Our target was a DUF982 domain-containing protein from Mesorhizobium, and the sequence we used may be just one domain of it. The site was a helical surface bordered by loops, mixing hydrophobic and charged side chains, and the binder was a nanobody. Every structure and effect here is computational, with each verdict resting on a predicted interface rather than an assay.

The target sequence: MNCDRDGSRHSSSERITPLRRCCLRSQGVAVMRDEQFDIPVTIESERIGRPLAVTRTVQAASLLVDKWPDEKRGPKYRAALKAMMDAMEQRRAVGSARRAFAAAAKEADVFVREGRH

The starting nanobody: QVQLVESGGGSVQAGGSLRLSCAASGSTSSIKMLGWFRQAPGKEREGVAALIRRTDFGYYANSVKGRFTVSLDNAKNTVYLQMNSLKPEDTALYYCAAAVTNNLRLGVVSAYDYWGQGTQVTVSA

Backbone model:
């Protein structure tokens, strides 16, 4: 059955609507969204001299979870992970979460810059 | 390839406590996220609490914050849900769930790959 309108009982949705579509089970605790940062946070985690511009909440959270050095997971790291999760649940402004991520990057000595050219 | 078995459900008076356990077996090294969900009669399954295995991060629904605590014993491959100050509206069938990817959709049912059969929690007024 298609789930295609106002959370209708139709199944088999071939396309994704924001919150209510094929996500019949997305009615858990909260809707998680990938949000774009107002400005990028550039980090450099390994010695190749290749900066990485972090521009989105899911990208930042994935780095914190999968790529962050264990020995660099201090208070700013924990605050940044919470802030990213809160922002993806629309409980925190994305800019606030971006700033928390930048602080975690500074704590871990991987921060390069905030901003575009 | 992952089996999840919940235990610890039961009946309790409002204000009481219960501790749920979920023992994981099989290909447990592939698990990245673990969560607790619940479904009351006539309602959709909803996320209660979850954790990301490689972190100390615990995620909680607003309705349970401050009352419930999710934790993981890696040595036993067992995730726990400590439920304190229980209310009648906490009455539900509680499910353990596991995901093999860090998709970070911690309270979302479709984010999880494996499910237990559930354990009943009943809270009397």

Residues were numbered sequentially along each chain, not by an antibody scheme. At the outset, the binder's CDR2 lay against target Val65, Leu81, Lys82, Met85 and Glu89, while its CDR3 met Ala61, Val65, Asp66 and Met85. Each candidate was made from the best design so far, the incumbent, and compared with it.

We began in CDR3 with p.Gly107Phe+p.Val108Leu. Binder Gly107 only grazed target Val29, and Val108 only grazed Ala30. The change was predicted to help binding greatly, and this candidate became the incumbent. The pose shifted, with Phe107 lightly touching target Met32 and Glu89, and Leu108 brushing Met32. Binder Tyr59 gained packing on target Met85 and a hydrogen bond to Asp86, and binder Arg105 bonded to the Met32 backbone, though some earlier packing was lost. The larger hydrophobic side chains may have reseated the loop, but neither could be credited alone.

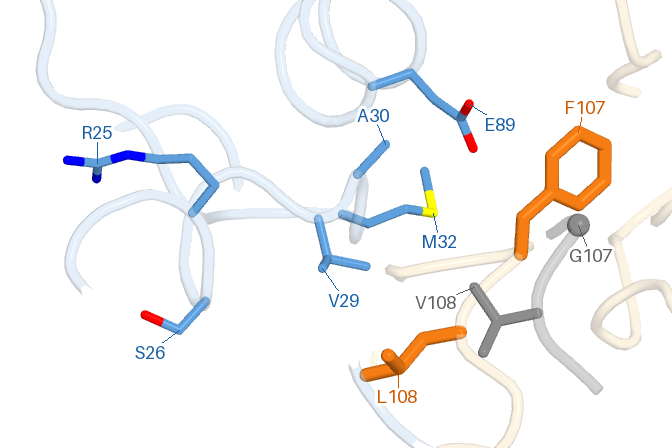
The p.Gly107Phe+p.Val108Leu pair near target Val29, Ala30, Met32 and Glu89, with old side chains in gray, new ones in orange and target residues in blue. Here and below, any dashes link polar atoms that lie close in one sampled model; the text goes by what most predictions agree on, which may be fewer bonds.

Next came p.Leu104Gly, at a CDR3 leucine that packed against target Ala61, Ser62 and Val65. The substitution sharply reduced predicted affinity. No reliable pose emerged. Glycine has no side chain to cover that patch and also loosens the backbone, and either effect could have mattered.

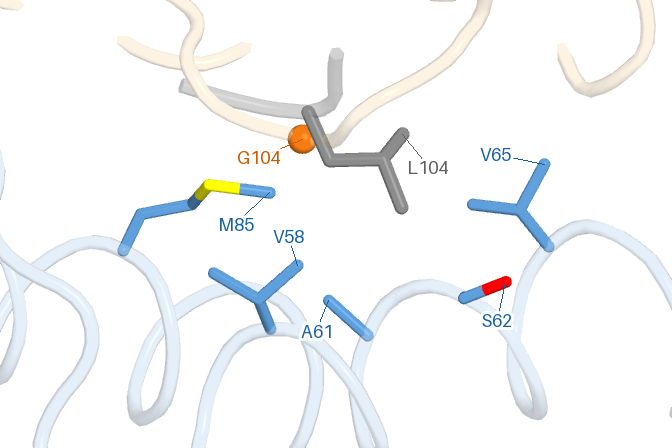
The p.Leu104Gly variant laid onto the incumbent's pose, beside target Ala61, Ser62 and Val65.

Further along CDR3, p.Val109Pro replaced a valine that had no consistent contact with the target. With it in place, the binder was predicted to outbind the incumbent, and the proline was carried forward. Pro109 merely brushed target Ile16, which hardly explained the gain. Proline restricts the backbone, so it may have steadied the loop.

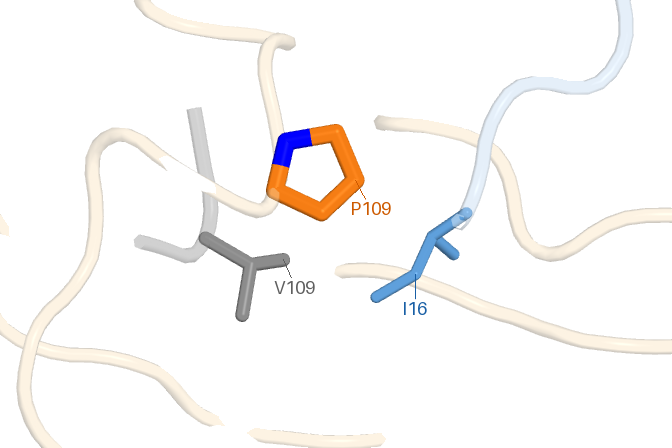
The p.Val109Pro substitution near target Ile16.

We then tried p.Phe107Tyr, where the binder's phenylalanine now rested on target Met32. The change hurt predicted binding badly. Tyr107 packed on target Ala30, Met32 and Glu89 and hydrogen-bonded to Glu89, but the pose moved. Binder Arg54 lost its packing on target Val65, as did Phe57 on Leu81 and Leu104 on Ser62. Accommodating the hydroxyl may have cost more on the helices than the new bond returned.

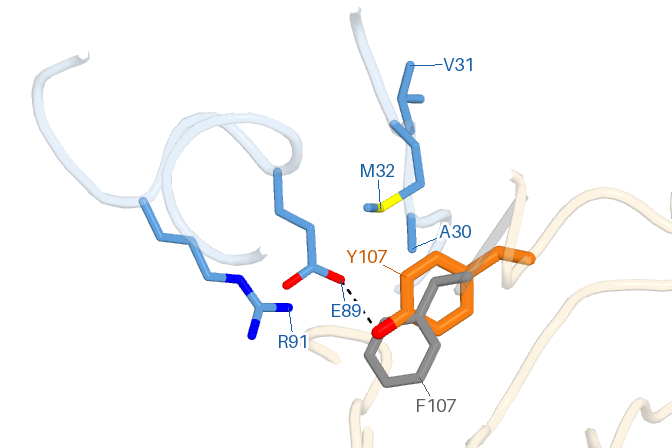
The p.Phe107Tyr substitution with target Ala30, Met32 and Glu89.

With p.Arg105Gln we came to a CDR3 arginine that lay against target Met32 and hydrogen-bonded to its backbone. The substitution reduced computed affinity for the target. Glutamine kept both interactions, yet the pose shifted, and binder Leu104 came away from target Ser62 and Val65 while new contacts formed elsewhere. Arginine's length or charge may have helped position the loop, although the local contacts did not show how.

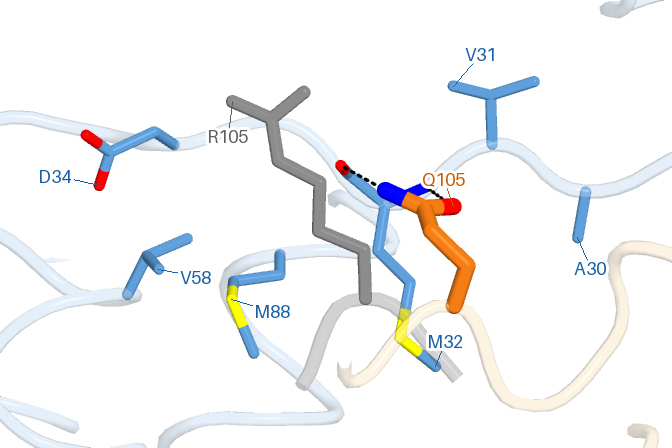
The p.Arg105Gln substitution with target Val31, Met32 and Asp34.

Over in CDR2, p.Arg54Lys altered a residue that packed on target Val65 and hydrogen-bonded to its backbone, close to the like charge of Arg73. With lysine in place, the modelled binder fell far short of the incumbent. Lys54 formed a salt bridge with target Asp66 and a backbone hydrogen bond to Arg73, but gave up Val65. In the shifted pose, binder Tyr59 lost its bond to the target's Asp86 backbone, and binder Asn62 left Arg91. Keeping the charge seemed insufficient without arginine's reach and broad hydrogen-bonding tip.

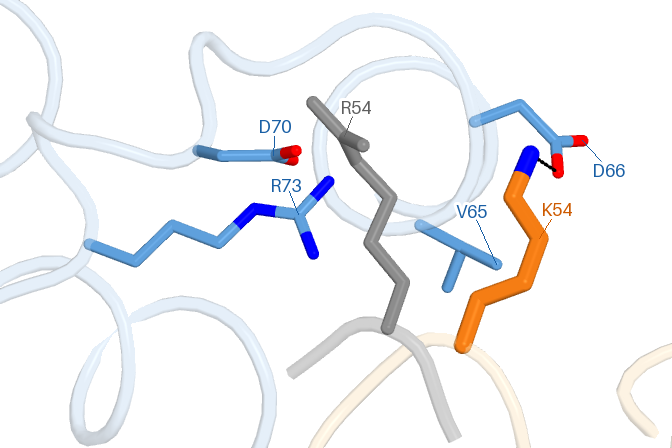
The p.Arg54Lys substitution among target Val65, Asp66, Asp70 and Arg73.

Also in CDR2, p.Phe57Leu replaced a ring that lay across target Leu81, Lys82 and Met85. The change was predicted to weaken binding severely, and the complex could not be modelled with confidence. Leucine is hydrophobic too, but it probably could not cover that stretch of helix as a flat aromatic ring did.

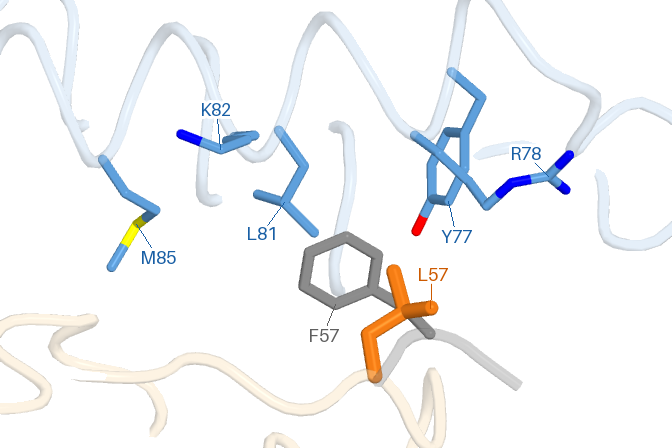
The p.Phe57Leu substitution facing target Leu81, Lys82 and Met85.

The candidate p.Tyr59Phe+p.Leu104Ile involved both loops. Binder Tyr59 packed on target Lys82, Met85 and Asp86, hydrogen-bonding to Asp86, Arg91 and the backbone of Met85 and Asp86, while Leu104 covered Ala61, Ser62 and Val65. Together, the substitutions greatly lowered predicted affinity. In a different pose, Phe59 packed on target Leu81 and Met85 without any hydrogen bonds, and Ile104 traded Ser62 for Met85. The missing hydroxyl was a plausible cause, but so was isoleucine's different branching.

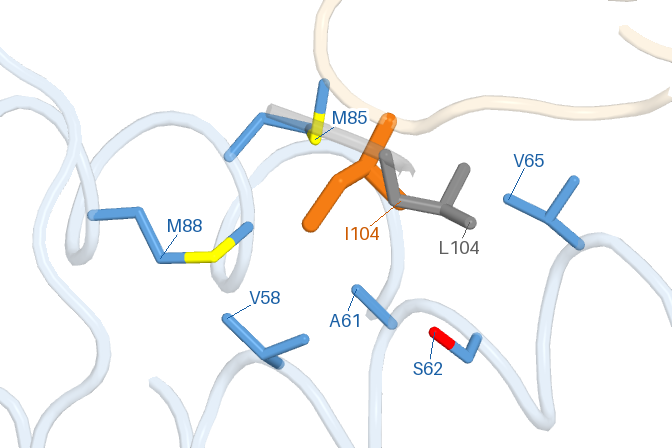
The p.Leu104Ile half of the pair, with target Ala61, Ser62, Val65 and Met85.

In CDR3, p.Leu106Val shortened a side chain that rested on target Met85. With valine in place, the binder appeared in the prediction to underperform the incumbent by a wide margin. Val106 held no steady contact, and the pose shifted. It was probably too short to reach the methionine.

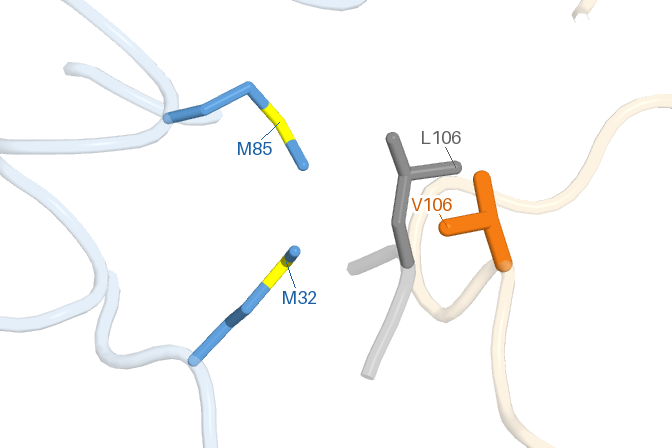
The p.Leu106Val substitution near target Met32 and Met85.

Then came p.Ile52Val, at a CDR2 isoleucine that packed against target Val65. The change was computed to hurt binding heavily, leaving no trustworthy pose. Only a methyl group's worth of bulk had gone, which suggested a close fit, either against the target or within the binder's own loop.

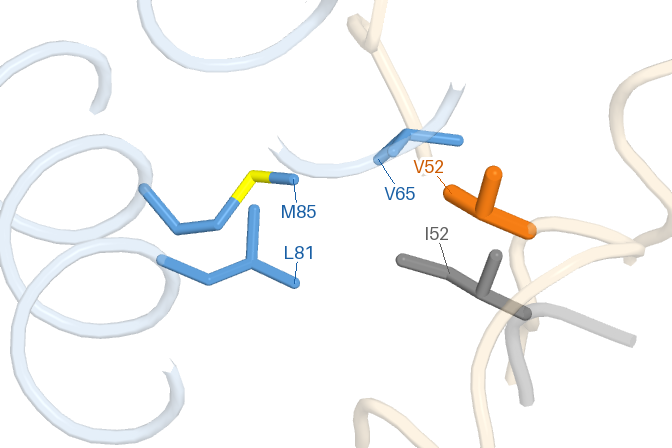
The p.Ile52Val substitution with target Val65, Leu81 and Met85.

Nearby, p.Thr55Val replaced a binder threonine that also lay against target Val65. The substitution enhanced predicted affinity, and this candidate took over as the incumbent. Val55 kept that packing and added a backbone hydrogen bond to target Arg78. Exchanging a hydroxyl for a methyl preserves the shape and likely suited the nonpolar neighbour. The new bond presumably reflected a small adjustment of the loop, since valine's side chain cannot make one.

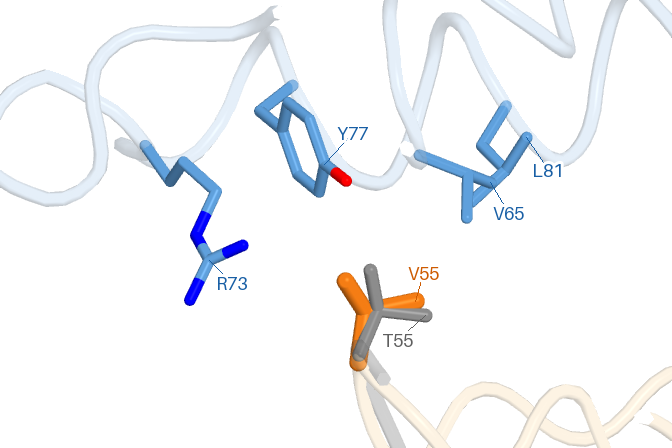
The p.Thr55Val substitution with target Val65, Arg73, Tyr77 and Leu81.

With p.Phe57Glu we returned to the binder ring that packed on target Leu81 and Lys82. Carrying glutamate, the binder was expected to bind far more weakly than the incumbent, and it found no convincing pose. Glutamate might in principle pair with target Lys82 or Arg78, but alongside the leucine result, this pointed to a need for broad aromatic packing.

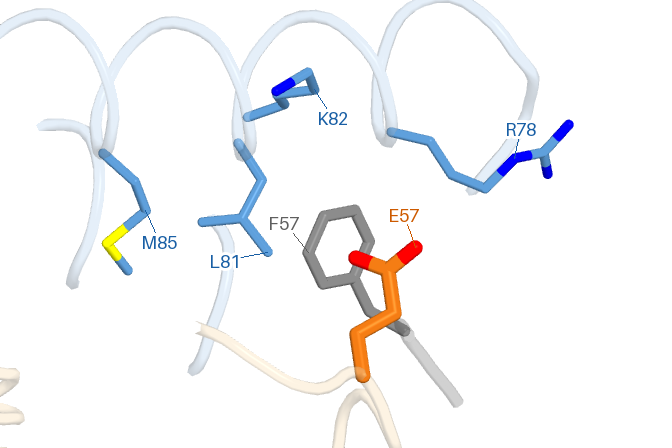
The p.Phe57Glu substitution facing target Arg78, Leu81, Lys82 and Met85.

The pair p.Ile52Thr+p.Leu104Phe changed binder residues that both touched target Val65, with Leu104 also meeting Ala61 and Ser62. The change did great harm to predicted binding, and no dependable pose remained. Threonine is smaller and more polar than isoleucine, while phenylalanine may have crowded the leucine's spot. Either could have been responsible.

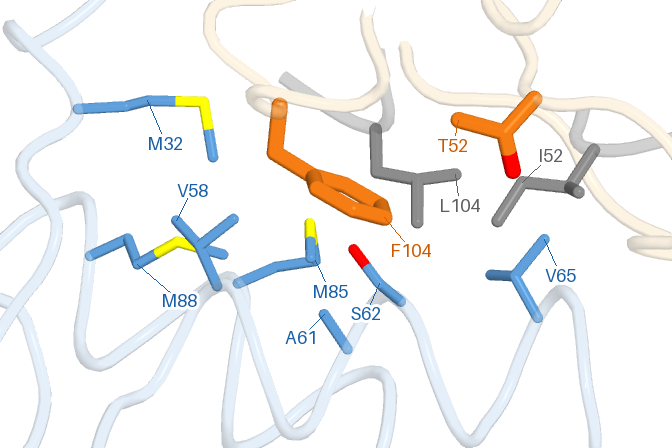
The p.Ile52Thr+p.Leu104Phe pair with target Ala61, Ser62, Val65 and Met85.

We tried p.Leu104Asn on its own, at that same contact with target Ala61, Ser62 and Val65. The substitution cut modelled affinity steeply, and the binder could not be placed reliably. Asparagine roughly resembles leucine in shape but is polar, so, taken with glycine, it suggested that this patch needed hydrophobic cover.

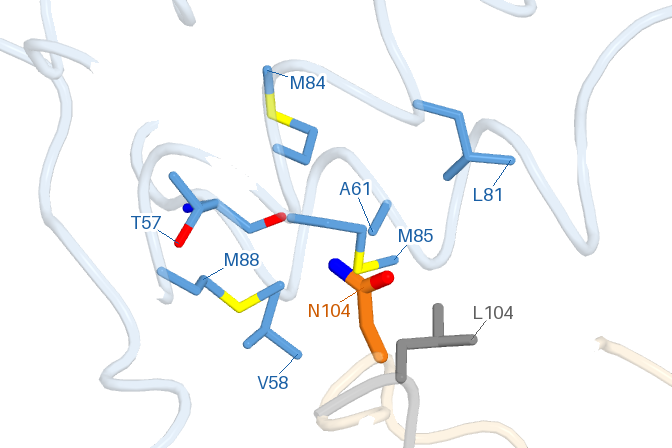
The p.Leu104Asn variant laid onto the incumbent's pose, near target Val58, Ala61, Leu81 and Met85.

The candidate p.Arg54Asn+p.Leu106Pro again spanned both loops. Binder Arg54 held target Val65 by packing and a bond to its backbone, near Arg47 and Arg73, and Leu106 rested on Met85. With both substitutions in place, the binder was predicted to trail far behind the incumbent, and its pose was uncertain. Each shortened a contacting side chain, and proline could also have distorted CDR3, so their effects could not be separated.

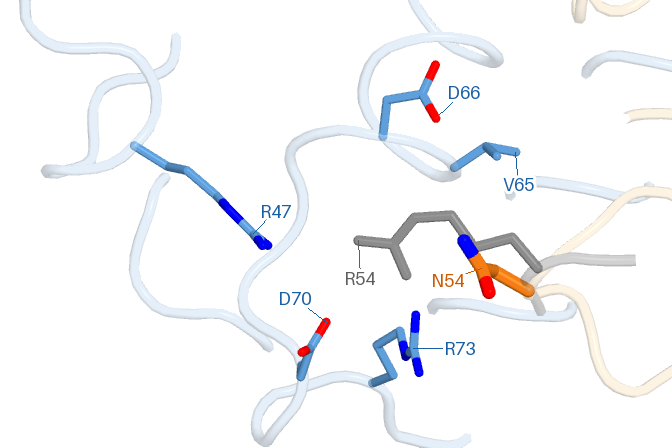
The p.Arg54Asn half of the pair, laid onto the incumbent's pose, with target Arg47, Val65, Asp66 and Arg73.

By itself, p.Arg54Leu removed the binder arginine that engaged target Val65 near the positive charges of Arg47 and Arg73. The change was predicted to hurt binding greatly, again with no credible pose. Any relief from charge repulsion apparently did not compensate. As with lysine, the likely loss was arginine's ability to lie along Val65 while bonding to its backbone.

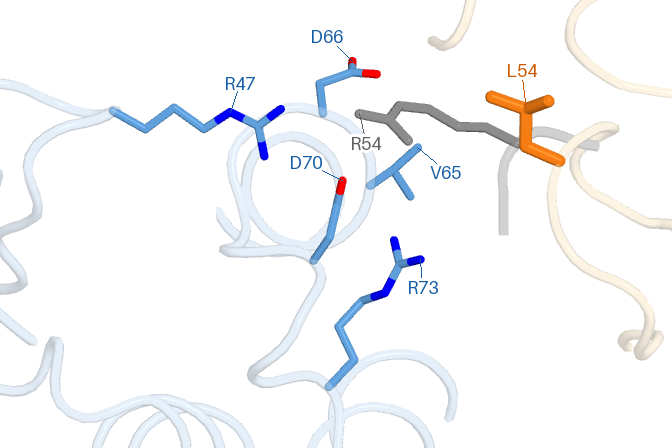
The p.Arg54Leu variant laid onto the incumbent's pose, with target Arg47, Val65, Asp66 and Arg73.

That left p.Thr55Val+p.Gly107Phe+p.Val108Leu+p.Val109Pro as the best design overall. Its interface was modelled with confidence, and it was predicted to bind far better than the starting nanobody.

Its sequence: QVQLVESGGGSVQAGGSLRLSCAASGSTSSIKMLGWFRQAPGKEREGVAALIRRVDFGYYANSVKGRFTVSLDNAKNTVYLQMNSLKPEDTALYYCAAAVTNNLRLFLPSAYDYWGQGTQVTVSA

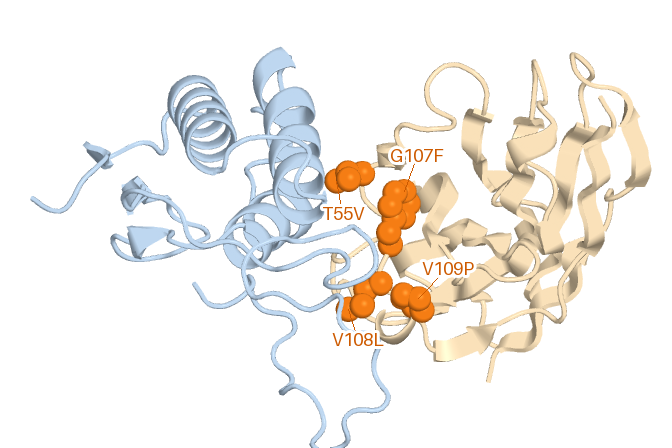
The whole final complex, with the target in pale blue, the binder in pale orange and the side chains that differ from the start as orange spheres.

So what did this target want from a binder? The predictions favored close hydrophobic cover of its helices: binder Ile52 and Val55 on target Val65, Leu104 on Ala61, Ser62 and Val65, aromatic Phe57 on Leu81 and Lys82, and full-length Leu106 on Met85. At the neighbouring target loop, they favored binder Phe107 and Leu108, introduced together, and Arg105 against Met32, with Pro109 just beyond. Among polar contacts, they favored binder Arg54 bonding to the target's Val65 backbone despite nearby positive charges. Binder Tyr59, bonding to target Asp86 and Arg91, also looked worth keeping, though it was never changed alone. They disfavored shrinking the hydrophobic contacts, making them polar, or accepting a new hydrogen bond or salt bridge at the expense of the packing on the helices.